# Mutating a nanobody against RuvC

The target is RuvC from Verrucomicrobiota, an endonuclease that resolves crossover junctions in DNA. Its site combines a helical face with neighbouring strand and loop residues.

Target sequence: MSFSLKKERFNGVVLGIDPSLRGTGLSVLSIDRGEPKLLFSTTLRNPQSLSFFDCLKNIIQGVQSALSQYPIDVAAIEQTIYVQNFQTAQTLGMVRGAILAVLVQRDLPIAEYSPLRVKQAVLGYGRASKQQIAKTLQQMLSLEESLPLDESDATAVALCRAFEK

Starting nanobody, numbered sequentially along the chain: QVQLQESGGGLVQAGGSLRLTCALSERTPSIHVMGWFRQPPGKEREFVASLDWVGDITHYTDSVKGRFTISRDNAENTLYLQMNSLKTEDTAVYYCAAGRGLQFFDPDDVDYWGQGTQVTVSS

The two are predicted to dock like this:
């Protein structure tokens, strides 16, 4: 009799999301029995000249495009930990809200992860630089080049879902 | 590598129609958006229309909405721009474009450009 508790391994496609007004990271990760494969990643860039509402429009359109082009089973999104600057926190909250609205509208399951948990999932502890995370992901996913940092962060968020039961 | 070749440009009277065609030299799963940009005389390239390679989501700049239709054939190697009710301000060099990302509103979003085809709308 096996005594091991067999955790249900996730199989499916995860959309990892790192919200940002000017550089939202998206990552599409295929998970097969705990083995991740990067299908696609991108940064949704918004130049400083764009209005806040045009930035939101572009972010919404990018998320909608990812959802239509890939068979996403679950979204993984980074939480906002307390931010001392009120205007920054308010802006990020509105960006997160816009993204969440798109996901909820499609009845997509959503998992949220703190930045600390994301770093721990990739490197085993929470005090790693973004460059260290990008390098680790490049090795883990056998990528020819390291990912841009926003895409690296989004990929790390998606991996949190892959490593959960 | 990926090459885009436009055809169908030319001279047309205002109120007329043209259909631009863009042949994609090879299919690659890394292309997520295709579309059209144009460069009016003395101006920078500007977005016209885009089509998601999968899922058929389309976008149009406001000045062409309702007049232009972007589409593709079932083989997905050919992109079309049907331009109806043409105006003199539609005069430009039209470029077929493709992107590996999901954004397609700025020339910097484009990874592959066609050579361009001239559209001239006379009054």
């Amino acid at each position: 009799m096996s005594f091991s508790l067999k955790k249900e391994r996730f199989n499916g496609v995860v959309l990892g999301i790192d919200p940002s007004l000017r550089g939202t990271g998206l990552s599409v990760l295929s998970i097969d029995r705990g083995e991740p494969k990067l299908l696609f990643s991108t940064t949704l860039r918004n130049p400083q000249s764009l209005s806040f509402f045009d930035c939101l429009k572009n972010i919404i359109q990018g998320v909608q495009s990812a959802l239509s082009q890939y068979p996403i089973d679950v979204a993984a999104i980074e939480q906002t930990i307390y931010v001392q600057n009120f205007q920054t926190a308010q802006t990020l909250g509105m960006v997160r809200g816009a993204i969440l609205a798109v996901l909820v509208q499609r009845d997509l399951p959503i998992a949220e992860y703190s930045p600390l948990r994301v770093k721990q999932a990739v490197l085993g502890y929470g005090r790693a630089s973004k460059q260290q995370i990008a390098k680790t992901l490049q090795q883990m996913l056998s990528l020819e080049e390291s990912l841009p940092l926003d895409e690296s962060d989004a990929t790390a968020v998606a991996l949190c879902r892959a490593f959960e039961k | 590598q990926v090459q885009l070749q436009e055809s169908g440009g030319g001279l047309v009277q205002a109120g007329g129609s043209l259909r631009l065609t863009c042949a994609l030299s090879e299919r690659t799963p890394s292309i997520h958006v295709m579309g059209w940009f144009r460069q009016p005389p003395g101006k920078e390239r500007e977005f016209v229309a885009s089509l998601d390679w999968v899922g058929d989501i389309t976008h149009y700049t406001d000045s062409v909405k309702g007049r232009f239709t972007i589409s593709r054939d079932n083989a997905e190697n050919t992109l079309y721009l049907q331009m109806n009710s043409l105006k003199t301000e539609d005069t430009a060099v039209y470029y077929c474009a493709a992107g590996r990302g999901l954004q397609f509103f700025d020339p910097d979003d484009v990874d592959y450009w066609g050579q361009g085809t001239q559209v001239t709308v006379s009054s």

All structures and binding effects here are computed rather than measured.

## W53F + I57P

In the binder's CDR2, Trp53 grazes target Gln69, and Ile57 brushes target Gln64, Ser65 and Ser68. What does W53F + I57P do to binding?

It sharply weakens predicted binding, leaving no reliable pose. Proline may distort the loop, but neither mutation is tested alone.

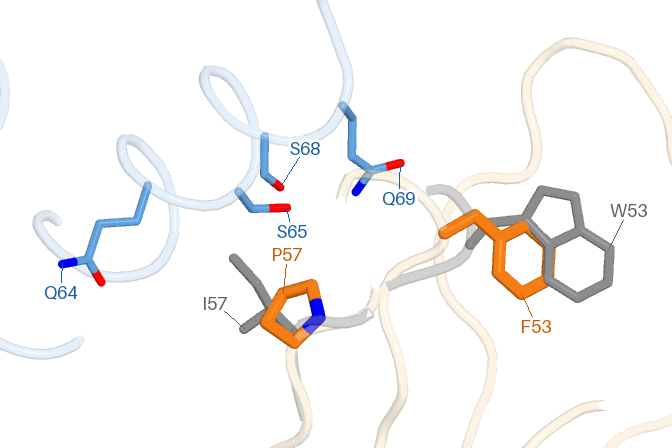
W53F + I57P overlaid on the earlier pose near Gln64, Ser65, Ser68 and Gln69, with old side chains gray, new ones orange and target residues blue. In every panel, a dashed line is a polar contact in that particular model; the discussion ignores those that don't recur across predictions.

## D52S + G55A

Binder Asp52 hydrogen-bonds to target Ser65 and Gln69, while Gly55 skims target Ser68. How would this mutant fare against the best design so far?

Likely far worse, with its placement uncertain. Serine may fall short of those partners, or alanine may crowd the turn.

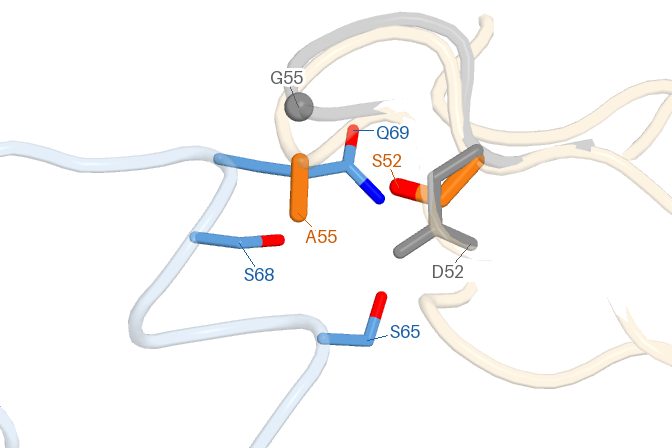
D52S + G55A overlaid on the earlier pose near Ser65, Ser68 and Gln69.

## I57M + F105R

Binder Ile57 lightly touches the target helix, and CDR3's Phe105 rests on target Asn58. Could you tell me whether I57M + F105R improves affinity?

No, predicted affinity plunges and no dependable pose emerges. Arginine might be repelled by target Arg45, though methionine could also contribute.

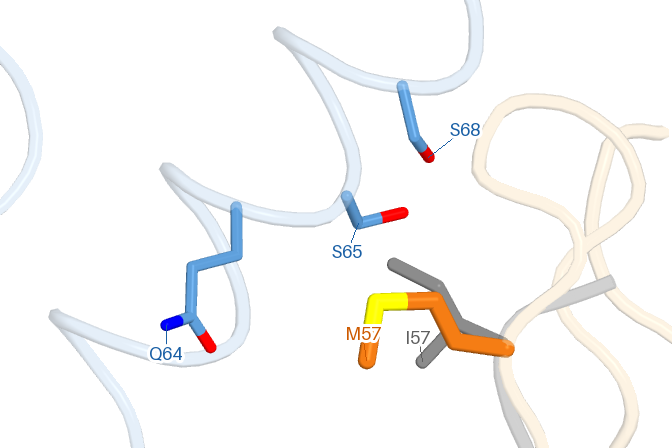
I57M overlaid on the earlier pose near Gln64, Ser65 and Ser68.

## G101R

Gly101, in the binder's CDR3, just reaches target Phe40 and Thr42. What does G101R do to binding?

Predicted binding collapses, with no settled pose. There may be too little room here for a long side chain.

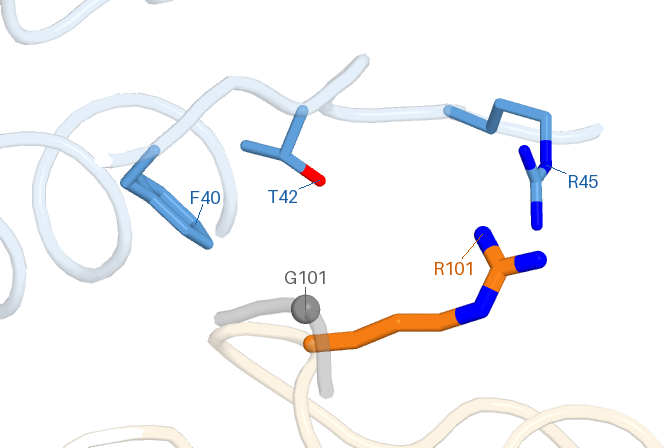
G101R near target Phe40, Thr42 and Arg45.

## V54F + L102W

Binder Val54 leans on target Gln69, and Leu102 nestles among target Phe40, Thr42, Ser65 and Ala66. How would two aromatic replacements fare?

Likely far worse, without a trustworthy pose. Either ring could overfill its space.

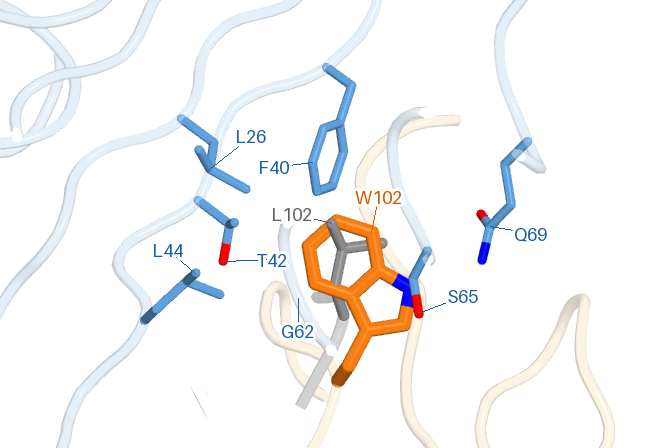
L102W near target Phe40, Thr42, Leu44 and Ser65.

## V54T

Binder Val54 offers target Gln69 only a nonpolar surface. Does V54T improve affinity?

Yes, predicted affinity improves. Thr54 hydrogen-bonds to Gln69, so a hydroxyl on a valine-sized side chain seems to suit this polar neighbour. V54T is carried forward.

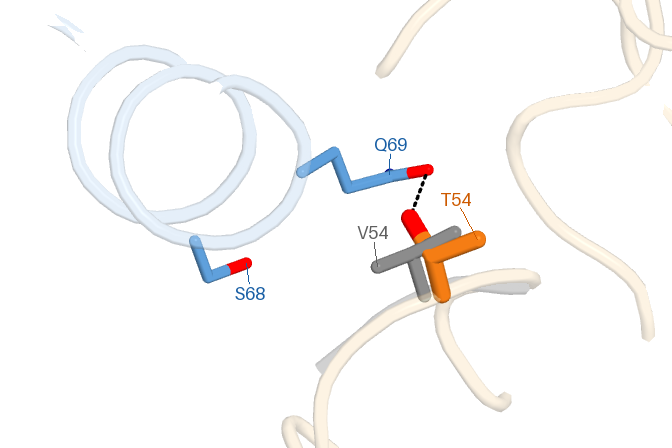
V54T near target Ser68 and Gln69.

## H32S

His32, in the binder's CDR1, lies against target Phe40, Gln69 and Tyr70, hydrogen-bonding to Tyr70 and, through backbone, to Gln69. What does H32S do to binding?

It greatly weakens predicted binding, and the pose becomes uncertain. Serine probably cannot replace the ring's combination of surface and polar reach.

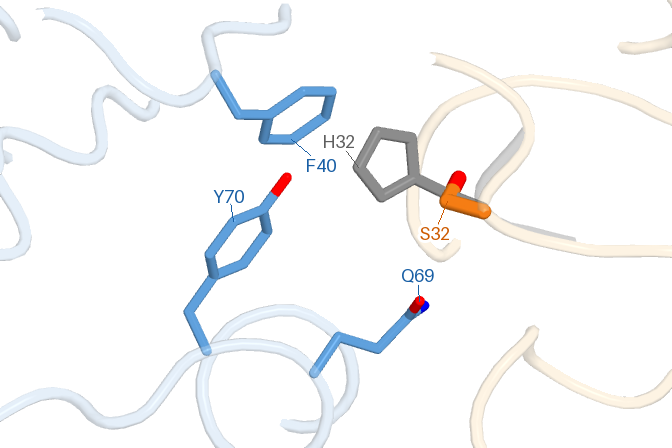
H32S overlaid on the earlier pose near Phe40, Gln69 and Tyr70.

## F105L

Binder Phe105 sits against target Asn58. Were it leucine, how would the binder fare?

Likely worse than the best design so far. Leu105 only grazes target Arg45, Pro47 and Asn58. In this setting, looser packing may outweigh a new hydrogen bond from binder His59 to target Gln61.

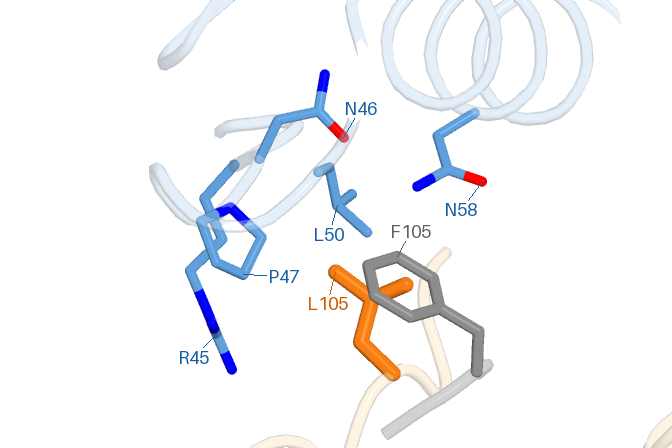
F105L near target Arg45, Pro47 and Asn58.

## D52F + Q103R

Binder Asp52 now hydrogen-bonds to target Ser65 and rests on Gln69. Binder Gln103 lies along target Leu44 and Arg45, hydrogen-bonding to the latter's backbone. Does D52F + Q103R improve affinity?

No, predicted affinity falls steeply, with no credible pose. Phenylalanine cannot keep the Ser65 bond, and arginine puts like charges together; either could matter.

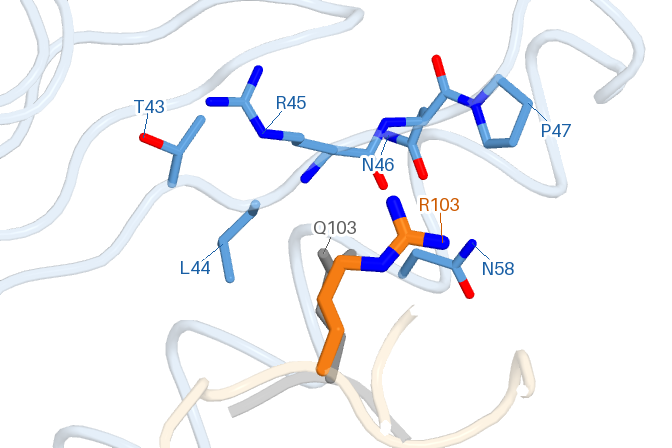
Q103R overlaid on the earlier pose near Leu44, Arg45 and Asn46.

## L102Y

Binder Leu102 fills the space between target Phe40, Thr42, Ser65 and Ala66. What does L102Y do to binding?

Predicted binding is much weaker, and the pose is unreliable. A rigid, polar-tipped ring probably fits this spot poorly.

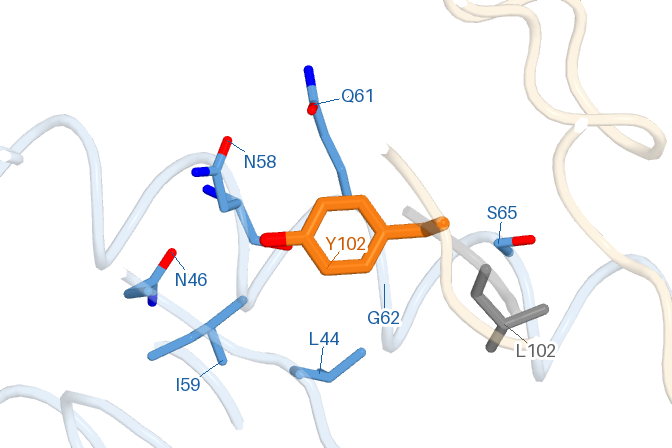
L102Y near target Leu44, Asn58, Gln61 and Ser65.

## G101L

Binder Gly101 skims target Phe40 and Thr42. How would a mutant with leucine there fare?

Likely far worse, with no convincing placement. Since arginine also fares badly, the loop may need glycine's small size or flexibility.

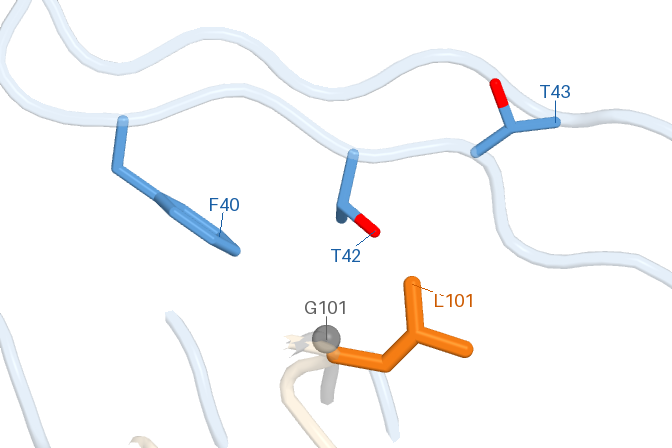
G101L overlaid on the earlier pose near Phe40, Thr42 and Thr43.

## R100W + F105L

In the binder's CDR3, Arg100 brushes target Phe40 and Phe105 meets target Asn58. Does this pair improve affinity?

No, predicted affinity drops heavily. F105L alone retains a pose and this mutant has no reliable one, suggesting that Trp100 unsettles the loop.

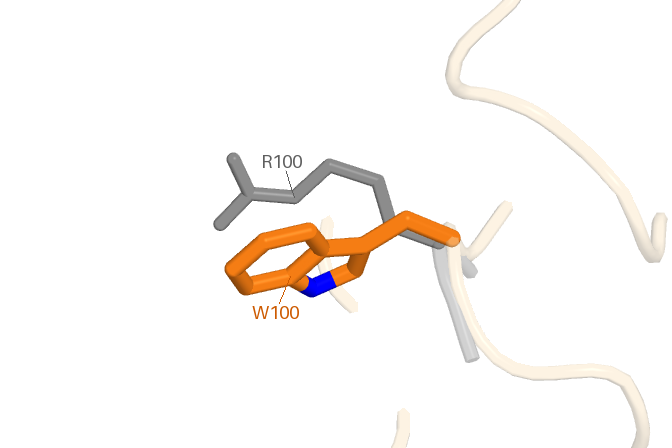
R100W overlaid on the earlier pose, with no target residue close enough to draw.

## T54K + F105L

Binder Thr54 hydrogen-bonds to target Gln69, and Phe105 lies on target Asn58. What does T54K + F105L do to binding?

It strengthens predicted binding, and both mutations are kept. Lys54 rests along Gln69 with a backbone hydrogen bond, while Leu105 sits against Asn58. Binder Asp106 and Asp109 gain salt bridges to target Arg45, and binder Asp52 settles against target Ser65. Because F105L alone scores as a loss, Lys54 appears to make the difference, perhaps by reseating the binder.

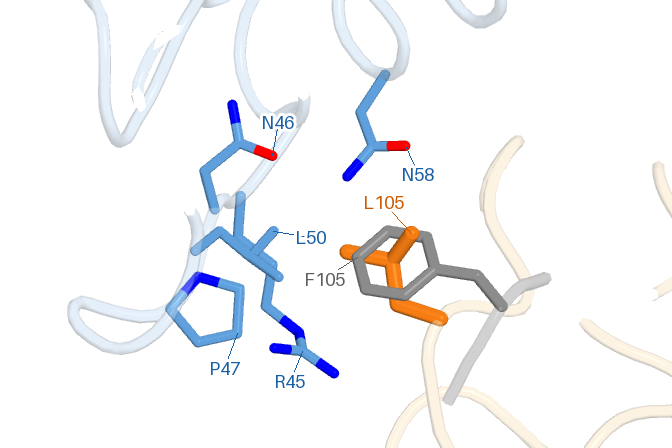
F105L near target Arg45, Pro47 and Asn58.

## Q103M + P107D

Binder Gln103 touches target Leu44 and hydrogen-bonds to the backbone of Arg45; binder Pro107 has no steady target partner. How would this mutant fare?

Likely far worse than the best design so far. Met103 shifts to target Asn58 and Gln61, and Asp107 finds no lasting contact. Binder Leu102 gains target Gly62, while Asp52 loses its packing on target Ser65. The missing bond to Arg45 is a plausible cause, though Asp107 may contribute.

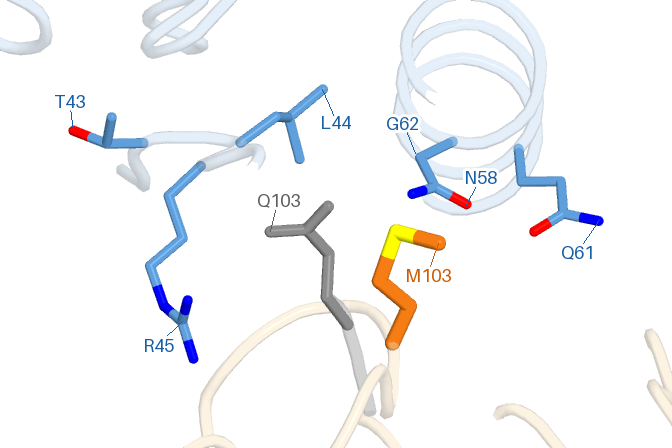
Q103M near target Leu44, Arg45, Asn58 and Gln61.

## P107A + D108E

In the binder's CDR3, Pro107 makes no lasting target contact and Asp108 only just reaches target Arg45. Does P107A + D108E improve affinity?

Yes, predicted affinity rises, and both are carried forward. Glu108 forms a salt bridge with Arg45, which binder Leu105 now also leans on. Ala107 has no steady partner. Glutamate's extra reach may help, as may a looser loop, but the two are not separated.

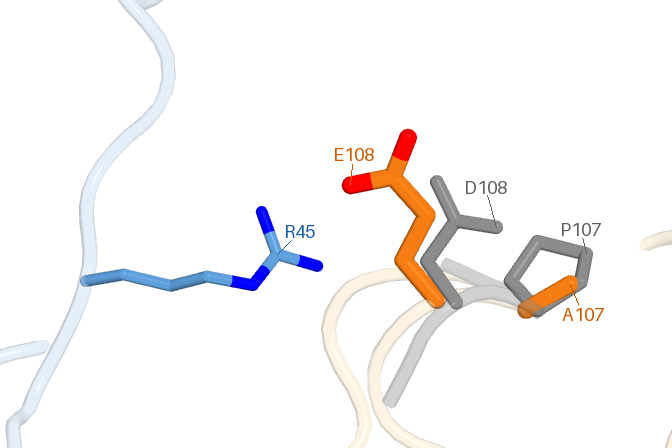
P107A + D108E near target Arg45.

## K54N + L102H

Binder Lys54 lies along target Gln69 with a backbone hydrogen bond, and Leu102 tucks against target Phe40, Thr42, Ser65 and Ala66. What does K54N + L102H do to binding?

Predicted binding weakens drastically, with no secure pose. Histidine may be too polar for leucine's niche, though asparagine could share the blame.

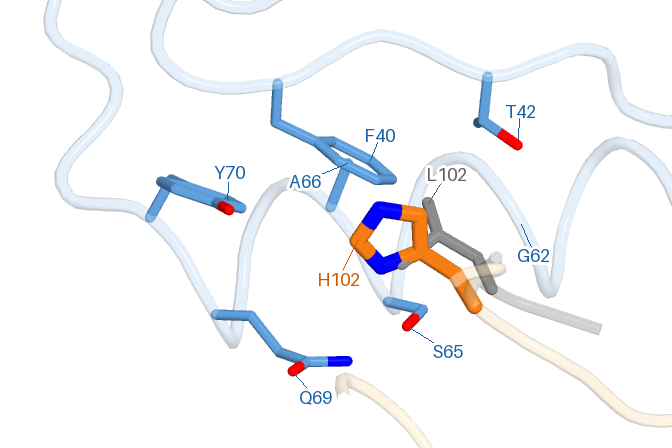
L102H overlaid on the earlier pose near Phe40, Thr42, Ser65 and Ala66.

## G55Y

Gly55, in the binder's CDR2, grazes target Ser68 and Gln69. Were it tyrosine, how would the binder fare?

Likely far worse, with its position in doubt. The turn may need glycine's flexibility or lack room for a side chain.

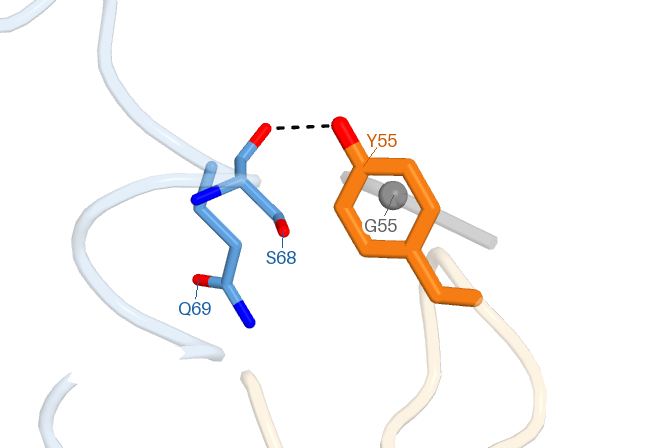
G55Y near target Ser68 and Gln69.

## G101F + L102Y

Binder Gly101 brushes target Phe40 and Thr42, and Leu102 presses on both, plus Ser65 and Ala66. Does G101F + L102Y improve affinity?

No, predicted affinity falls a long way, and no firm pose remains. L102Y alone is already damaging, and phenylalanine probably adds crowding.

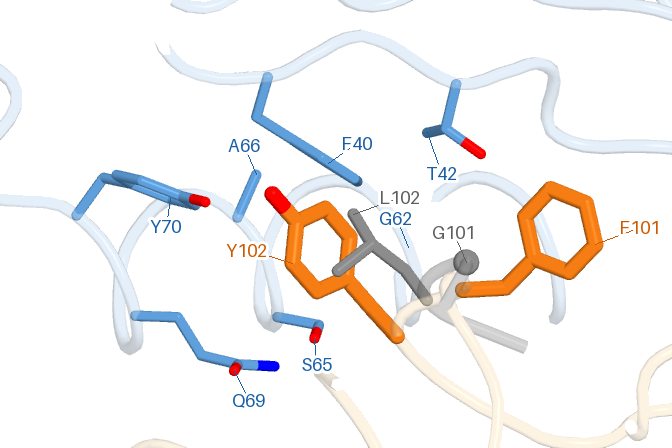
G101F + L102Y overlaid on the earlier pose near Phe40, Thr42, Ser65 and Ala66.

## What does this target want?

The best design overall carries V54K + F105L + P107A + D108E. It has a confident modelled interface and is predicted to bind far better than the starting nanobody.

Final sequence: QVQLQESGGGLVQAGGSLRLTCALSERTPSIHVMGWFRQPPGKEREFVASLDWKGDITHYTDSVKGRFTISRDNAENTLYLQMNSLKTEDTAVYYCAAGRGLQFLDAEDVDYWGQGTQVTVSS

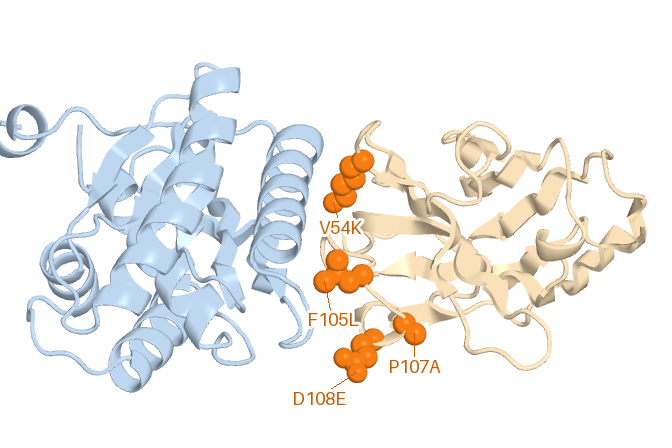
The final complex, with the target pale blue, the binder pale orange and changed side chains as orange spheres.

Along the target helix, the predictions favor polar partners. Binder Asp52 hydrogen-bonds to target Ser65 and Ser68, and binder position 54 does better with threonine or, alongside Leu105, lysine against target Gln69. Binder Ile57 and His59 add packing on the helix, while His32 supplies a hydrogen-bonding ring beside target Phe40 and Tyr70.

In CDR3, they favor an aliphatic Leu102 between the target's strand and helix, Gln103 bonding to the backbone of target Arg45, and acidic Asp106, Glu108 and Asp109 around that arginine's charge. Leu105 helps cover target Asn58 and Arg45, but is favored only in combination with Lys54.

They disfavor replacing binder Gly55 or Gly101 with larger residues, putting a ring at 102, or shrinking His32. Mutants altering Asp52 or Gln103 also fare badly, though each carries a second mutation.